# Recognition of an EfeO-type cupredoxin-like domain by a nanobody

The target was a bacterial EfeO-type cupredoxin-like domain-containing protein, and the binder was a nanobody. All structures and binding effects described here were predicted by computation rather than measured in a laboratory.

Target sequence: MFKLLVPLLFIALQAHAADNEIQLVIRDHRFSPAEVRVPAGQKIKLQIHNQDATPEEFESHELNREKVIPGGAKATIYIGPLKAGRYPFFGEFNEKTARGVVIAE

Starting design: EVQLVESGGGLVQAGGSLRLSCAASGFTVSIDVMGWYRQAPGKQRVVVASITTDGKTYYANSVKGRFTISRDNAKNTVYLQMNSLKPEDTAVYYCARFPRRIGDGGPSWGQGTQVTVSS

The predicted pose of the binder on its target:
């Protein structure tokens, strides 16, 4: 009695996302992820979704960006090309918790 | 002292319109993010519409195309024009102010105005 062994092939379904597009979420007055790693020397698209009901802001002196994002809204922010380094950002409406850093490397 | 006083609520038939007003004092409405929120019985307070300092607006999906937020800087007043009202819009409506700096006392809320939409 011949048993045909069929190998179970697990295909990892990877989303075909652009390497220069980063998703950022605001919830509970916090950015997630708080550390955003990006390739140096490339223009980056930040897609920010404010999941809180209240407004927040993406603000960075080092990135020269300031964008208010109303509760529930989405925003697109372009940054770079950046030299390698650290670029802090924060939300002015909740500075104590809404913080992060872009790390270009 | 910051105060926000809502008015213009009431009872209206489905398909009708109301205009809510939020008279502000103690700050200038154009320098902060302003919003309209609503709370139905037994539910959380949710955002309906917002207007930023540069005049850009945001609307919850459930009210897009029916509601319009606006402000009159000379009267220091924010409005919500509500058209094509539905029974689902029945709630207490609140005006809210969100200062850009947390040290400016945090968010301010009005007392609320009842909107009731009958079928």
């Amino acid at each position: 009695m011949f048993k045909l062994l069929v190998p179970l092939l697990f295909i990892a379904l990877q989303a075909h996302a652009a390497d220069n597009e980063i998703q950022l979420v605001i919830r509970d007055h916090r950015f997630s992820p708080a550390e955003v790693r990006v390739p140096a020397g490339q223009k980056i698209k930040l897609q920010i979704h404010n999941q809180d009901a209240t407004p927040e802001e993406f603000e960075s002196h080092e990135l020269n960006r300031e964008k208010v994002i109303p509760g529930g809204a989405k925003a697109t922010i372009y940054i770079g090309p950046l030299k390698a380094g650290r670029y802090p950002f924060f939300g002015e409406f909740n500075e104590k918790t809404a913080r992060g850093v872009v790390i270009a490397e | 002292e910051v105060q926000l006083v809502e008015s213009g609520g009431g009872l209206v038939q489905a398909g009708g319109s109301l205009r809510l007003s939020c008279a502000a004092s103690g700050f200038t409405v154009s320098i902060d993010v302003m919003g309209w929120y609503r709370q139905a019985p037994g539910k959380q307070r949710v955002v309906v519409a917002s207007i930023t300092t540069d005049g850009k607006t945001y609307y919850a999906n459930s009210v897009k195309g029916r509601f319009t937020i606006s402000r009159d800087n000379a009267k220091n007043t924010v409005y919500l024009q509500m058209n094509s009202l539905k029974p689902e819009d029945t709630a207490v409506y609140y005006c809210a102010r969100f200062p850009r700096r947390i040290g400016d006392g945090g968010p301010s809320w009005g007392q609320g105005t009842q909107v009731t939409v009958s079928s």

Residues are numbered sequentially along each chain, not by an antibody scheme. In the starting design, Val33 of CDR1 and Phe98 of CDR3 lay against the target's loop residues Pro55 and Phe93, with Phe98 also reaching Thr54. Framework Tyr37 rested on target Ala53 and hydrogen-bonded to its backbone. In CDR2, Ser50 and Tyr58 met target Pro70, Tyr58 also covered Ala73, and Lys56 lay near the like charge of target Lys67. Arg100 of CDR3 formed salt bridges with the target's strand residues Glu57 and Glu66 and leaned on Phe93.

Each mutant of the binder was made from, and compared with, the best design so far, called the template.

1. Phe98Tyr and Arg101Glu, both in CDR3, were predicted to render the binder less potent at binding the target. Phe98 had rested on target Thr54, Pro55 and Phe93, while Arg101 had grazed Glu92. The mutant could not be placed reliably. Burying a hydroxyl or bringing a carboxylate near Glu92 could each have been costly.

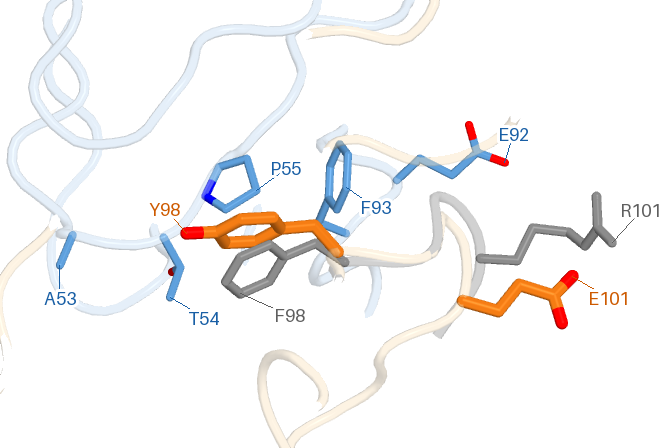
Phe98Tyr and Arg101Glu overlaid on the template's pose, with old side chains gray, new ones orange, and target residues, including Pro55, Glu92 and Phe93, blue. Throughout, dashed lines are the polar contacts of just the one model drawn; only those that persist from model to model count as bonds in the text.

2. For the CDR3 mutant carrying Arg100Tyr and Ile102Trp, predicted affinity fell relative to the template. Arg100 had paired with target Glu57 and Glu66, whereas Ile102 had only brushed Glu92 and Phe93. The new contacts were uncertain, but a neutral tyrosine could not have supplied those salt bridges.

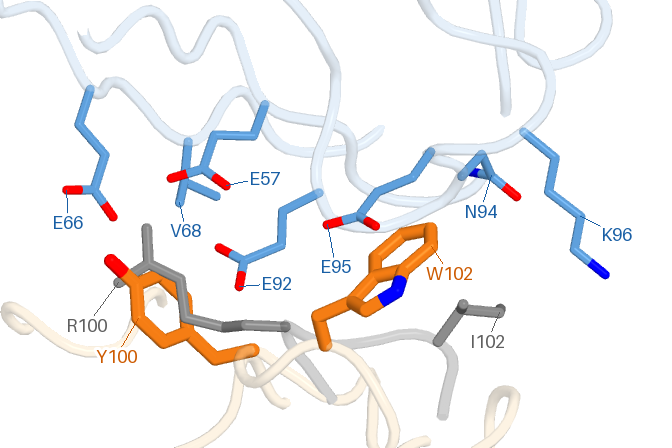
Arg100Tyr and Ile102Trp overlaid on the template's pose, near target Glu57, Glu66 and Glu92.

3. The binder bearing Arg100Ala and Arg101Lys was predicted to engage the target less tightly than the template did. No dependable binding mode emerged. Lysine conserved the charge at the peripheral position 101, so losing the long cationic side chain at 100 was the likelier cause.

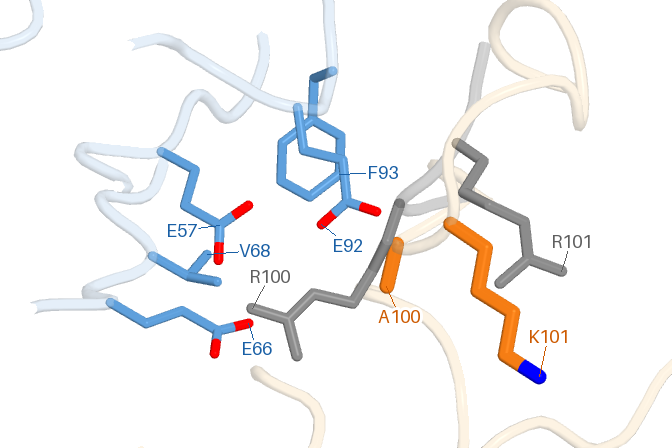
Arg100Ala and Arg101Lys overlaid on the template's pose, near target Glu57, Glu66 and Glu92.

4. Thr52Leu in CDR2 and Ile102Gln in CDR3 rendered the binder far more potent in predicted binding. Thr52 had scarcely reached target Val68 and Pro70, whereas leucine settled against both, as suits a larger, nonpolar side chain. Gln102 exchanged isoleucine's glancing contacts for packing against target Phe93, Asn94 and Glu95, a largely polar stretch of loop. Binder Tyr58 also gained a hydrogen bond to the backbone of target Gly72. The credit could not be divided between the mutations, and both entered the template.

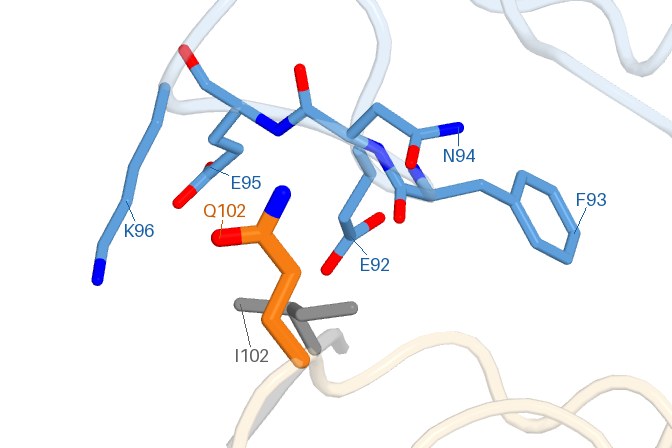
Ile102Gln beside the target segment from Glu92 to Lys96.

5. With Arg100Ser and Gln102Val, computed affinity fell far below that of the new template. There, Arg100 had bridged to target Glu92 as well as Glu57 and Glu66, and Gln102 had lain along the Phe93 loop. The mutant's placement was unresolved, but its shorter, uncharged side chains probably surrendered much of this contact.

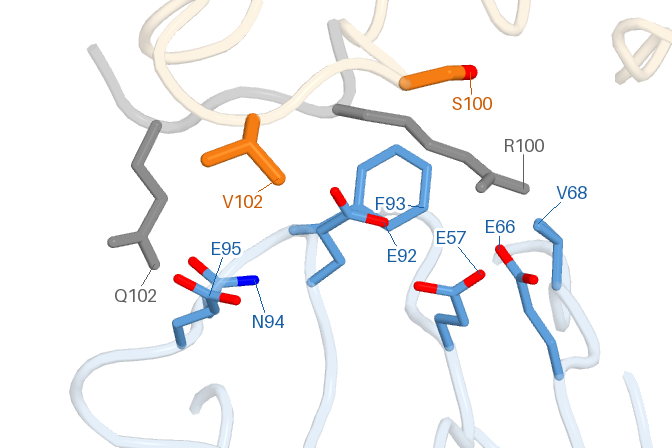
Arg100Ser and Gln102Val overlaid on the template's pose, near target Glu57, Glu66 and Glu92 to Glu95.

6. The binder bearing Val33Tyr in CDR1 and Arg100Lys was expected to engage the target less tightly than the template. Lysine preserved arginine's salt bridges and packing. Tyr33 kept valine's contacts with target Pro55 and Phe93 and extended to Val68 and Pro70, but binder Leu52 lost its hold on Pro70, as did Tyr58 on target Gly72. The larger ring may have crowded CDR2 aside.

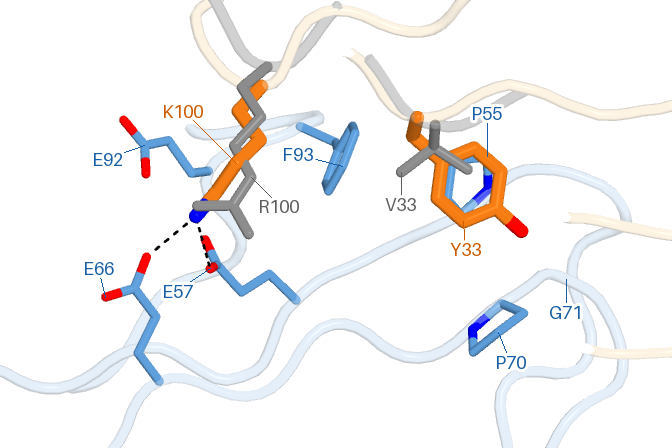
Val33Tyr and Arg100Lys with target Pro55, Glu57, Glu66, Pro70 and Phe93.

7. Pro99Tyr and Arg100Met in CDR3 were predicted to render the binder far less potent. Position 99 only skimmed target Phe93, before and after. Methionine retained the packing against target Glu92 and Phe93 but formed no salt bridges, suggesting that a long side chain without charge was insufficient among these glutamates.

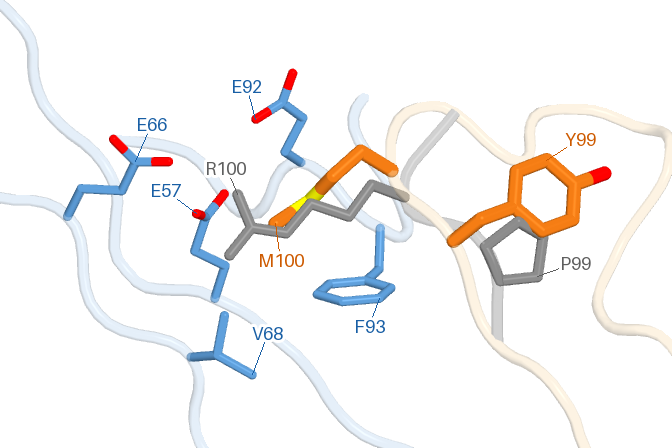
Pro99Tyr and Arg100Met with target Glu57, Glu66, Glu92 and Phe93.

8. For the mutant with Ser50Thr in CDR2 and Arg100Lys, predicted affinity rose. Serine had made only marginal contact with target Pro70 in the template, whereas threonine, with its extra methyl group, sat against the ring. Lys100 lacked the salt bridge to target Glu92 but kept those to Glu57 and Glu66, along with the packing on Glu92 and Phe93. The closer fit at Pro70 plausibly helped, although neither mutation was tested alone. Both were carried forward.

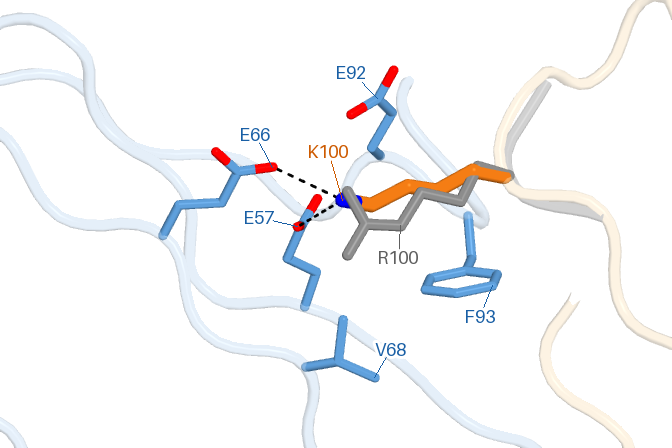
Arg100Lys with target Glu57, Glu66, Glu92 and Phe93.

9. The binder bearing Lys56Ser and Tyr58His, both in CDR2, was modelled as engaging the target more tightly than the template. Neither residue at 56 made a lasting contact, and histidine covered target Pro70 and Ala73 as tyrosine had, so the contacts did not explain the gain. Relief of repulsion from target Lys67, a neighbor of Lys56 in the starting design, was one possibility. This mutant became the template.

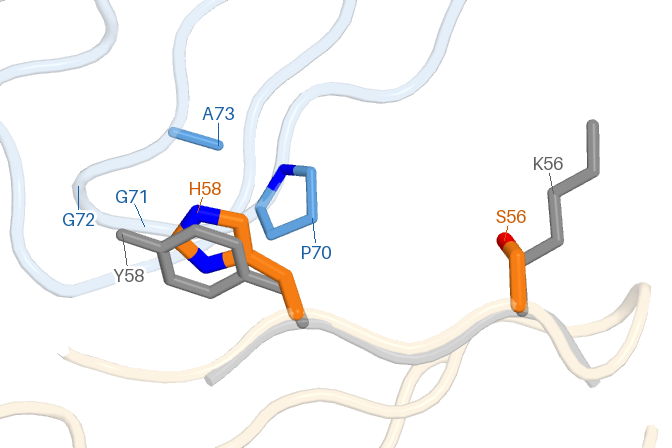
Lys56Ser and Tyr58His with the target segment from Pro70 to Ala73.

10. Leu52Val and Lys100Asn rendered the binder far less potent in the calculations. Valine still met target Val68 and Pro70, but asparagine lost the salt bridges to Glu57 and Glu66 and hardly reached Glu92 or Phe93. The contacts therefore pointed mainly to position 100.

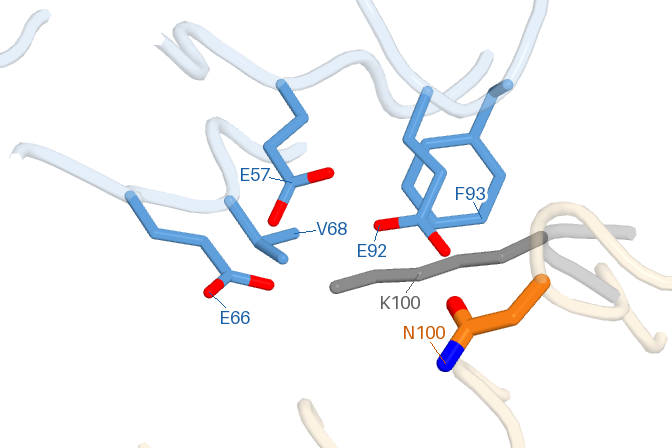
Lys100Asn with target Glu57, Glu66, Glu92 and Phe93.

11. For the Thr50Trp and His58Val mutant, predicted affinity fell steeply. Both original residues had lain against target Pro70, and His58 against Ala73 too. The new arrangement was uncertain; tryptophan may have been too bulky for the site, or valine a poor substitute for a flat ring.

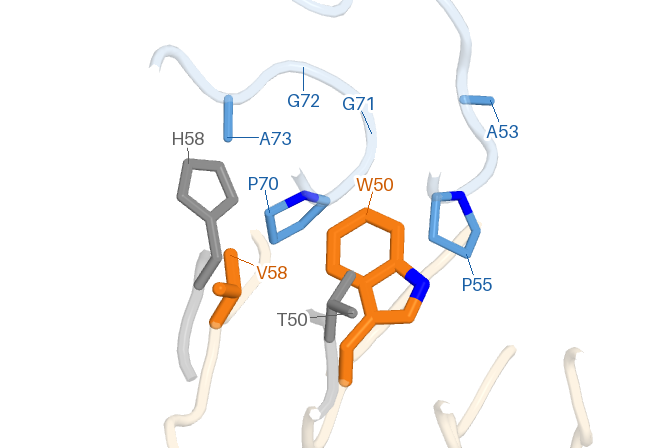
Thr50Trp and His58Val with target Pro55, Pro70 and Ala73.

12. The binder bearing His58Gln and Lys100Met was predicted to engage the target far less tightly than the template. The mutations removed the ring that had covered target Pro70 and Ala73 and the charge that had paired with Glu57 and Glu66. No trustworthy complex was obtained, but the result echoed that of mutant 7, which also had methionine at 100.

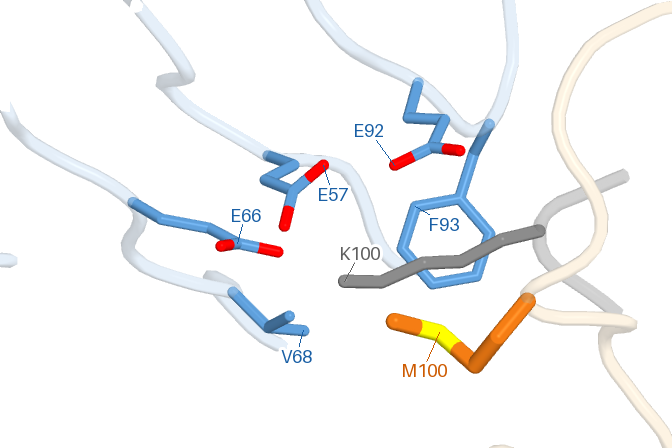
Lys100Met overlaid on the template's pose, near target Glu57, Glu66 and Phe93.

13. Val33Ile and Leu52Phe were computed to render the binder far less potent. Val33 had fitted against target Pro55 and Phe93, and Leu52 against Val68 and Pro70. The mutant had no well-defined orientation. Since both replacements were hydrophobic but larger, overfilling was a reasonable inference.

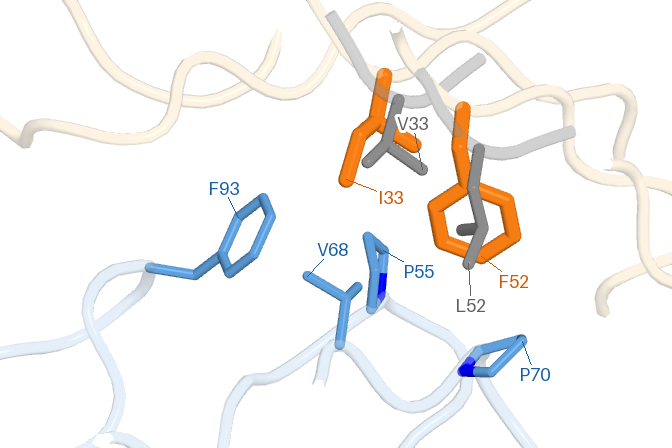
Val33Ile and Leu52Phe with target Pro55, Val68, Pro70 and Phe93.

14. With Phe98Leu and Pro99Val in CDR3, modelled affinity fell. Leucine kept the contact with target Pro55 but lost Thr54 and Phe93, while position 99 remained marginal. Binder Gln102 also lost its hydrogen bond to the backbone of Phe93. Target Glu92 gained a salt bridge from Lys100 and a backbone-to-backbone hydrogen bond with Arg101, but these apparently did not compensate for the losses around Phe93.

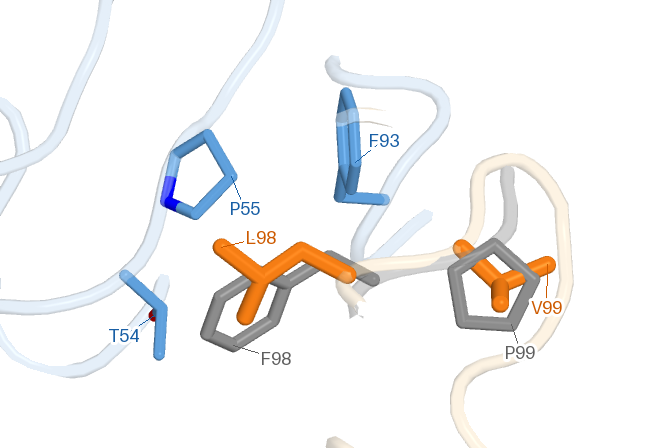
Phe98Leu and Pro99Val with target Thr54, Pro55 and Phe93.

15. The binder bearing Val33Trp and Leu52Val was expected to engage the target far less tightly than the template. Its contacts could not be assigned with confidence. Tryptophan may not have fitted valine's place against target Pro55 and Phe93, in keeping with the other enlargements at 33, though shortening the side chain over Val68 and Pro70 could also have contributed.

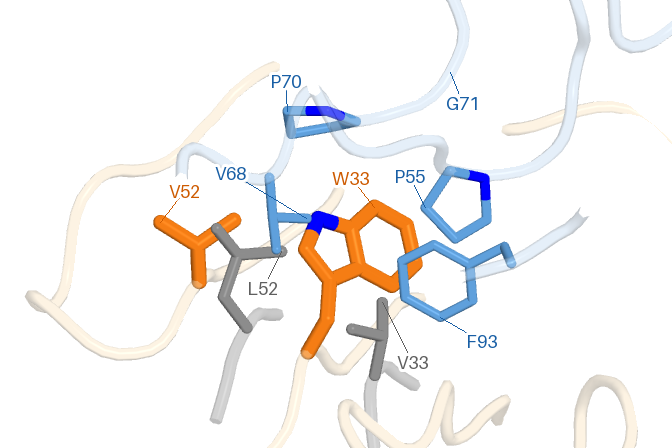
Val33Trp and Leu52Val with target Pro55, Val68, Pro70 and Phe93.

16. For the Thr50Phe and Lys100Thr mutant, predicted affinity fell sharply. No reliable geometry was found. Threonine at 100 could not have maintained the salt bridges to target Glu57 and Glu66, and phenylalanine at 50 may have crowded target Pro70.

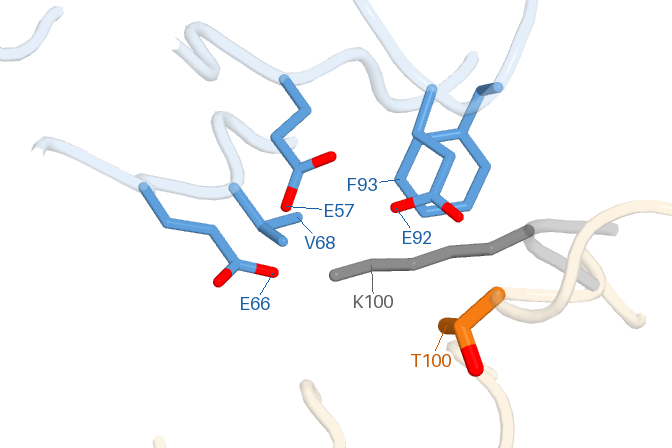
Lys100Thr overlaid on the template's pose, near target Glu57, Glu66 and Phe93.

The best design of the series was mutant 9, which combined Ser50Thr, Thr52Leu, Lys56Ser, Tyr58His, Arg100Lys and Ile102Gln. Its predicted binding was far better than that of the starting design, and its interface was modelled with confidence.

Final design: EVQLVESGGGLVQAGGSLRLSCAASGFTVSIDVMGWYRQAPGKQRVVVATILTDGSTHYANSVKGRFTISRDNAKNTVYLQMNSLKPEDTAVYYCARFPKRQGDGGPSWGQGTQVTVSS

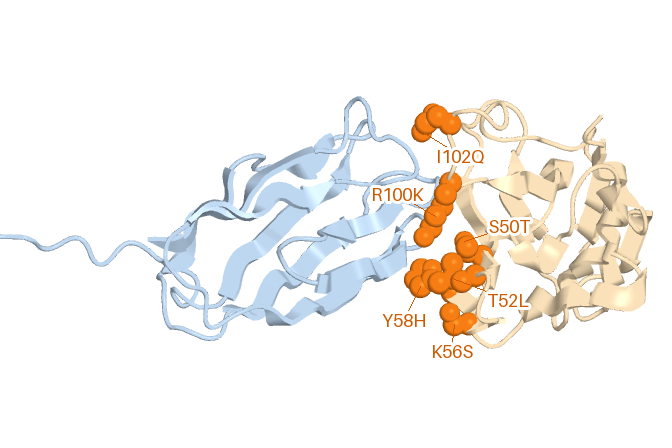
The final complex, with the target pale blue, the binder pale orange, and side chains that differ from the start as orange spheres.

Because mutations always came in pairs, preferences at single positions remained inferences. Most consistently, the predictions favored a long, positively charged side chain at binder position 100, lysine or arginine, to pair with target Glu57 and Glu66. Every mutant with a neutral residue there fared worse.

The predictions also favored a closely fitted cover for the target's nonpolar surface: compact Val33 and aromatic Phe98 over Pro55 and Phe93, small Thr50 against Pro70, Leu52 across Val68 and Pro70, and a ring such as His58 over Pro70 and Ala73. Binder Gln102 hydrogen-bonded to the backbone of target Phe93, while framework Tyr37 and Val47, which were never varied, held target Ala53. The changes to avoid, by these predictions, were neutralizing position 100, enlarging 33, placing aromatic bulk at 50 or 52, removing the ring at 58, and exchanging Phe98 for leucine or tyrosine.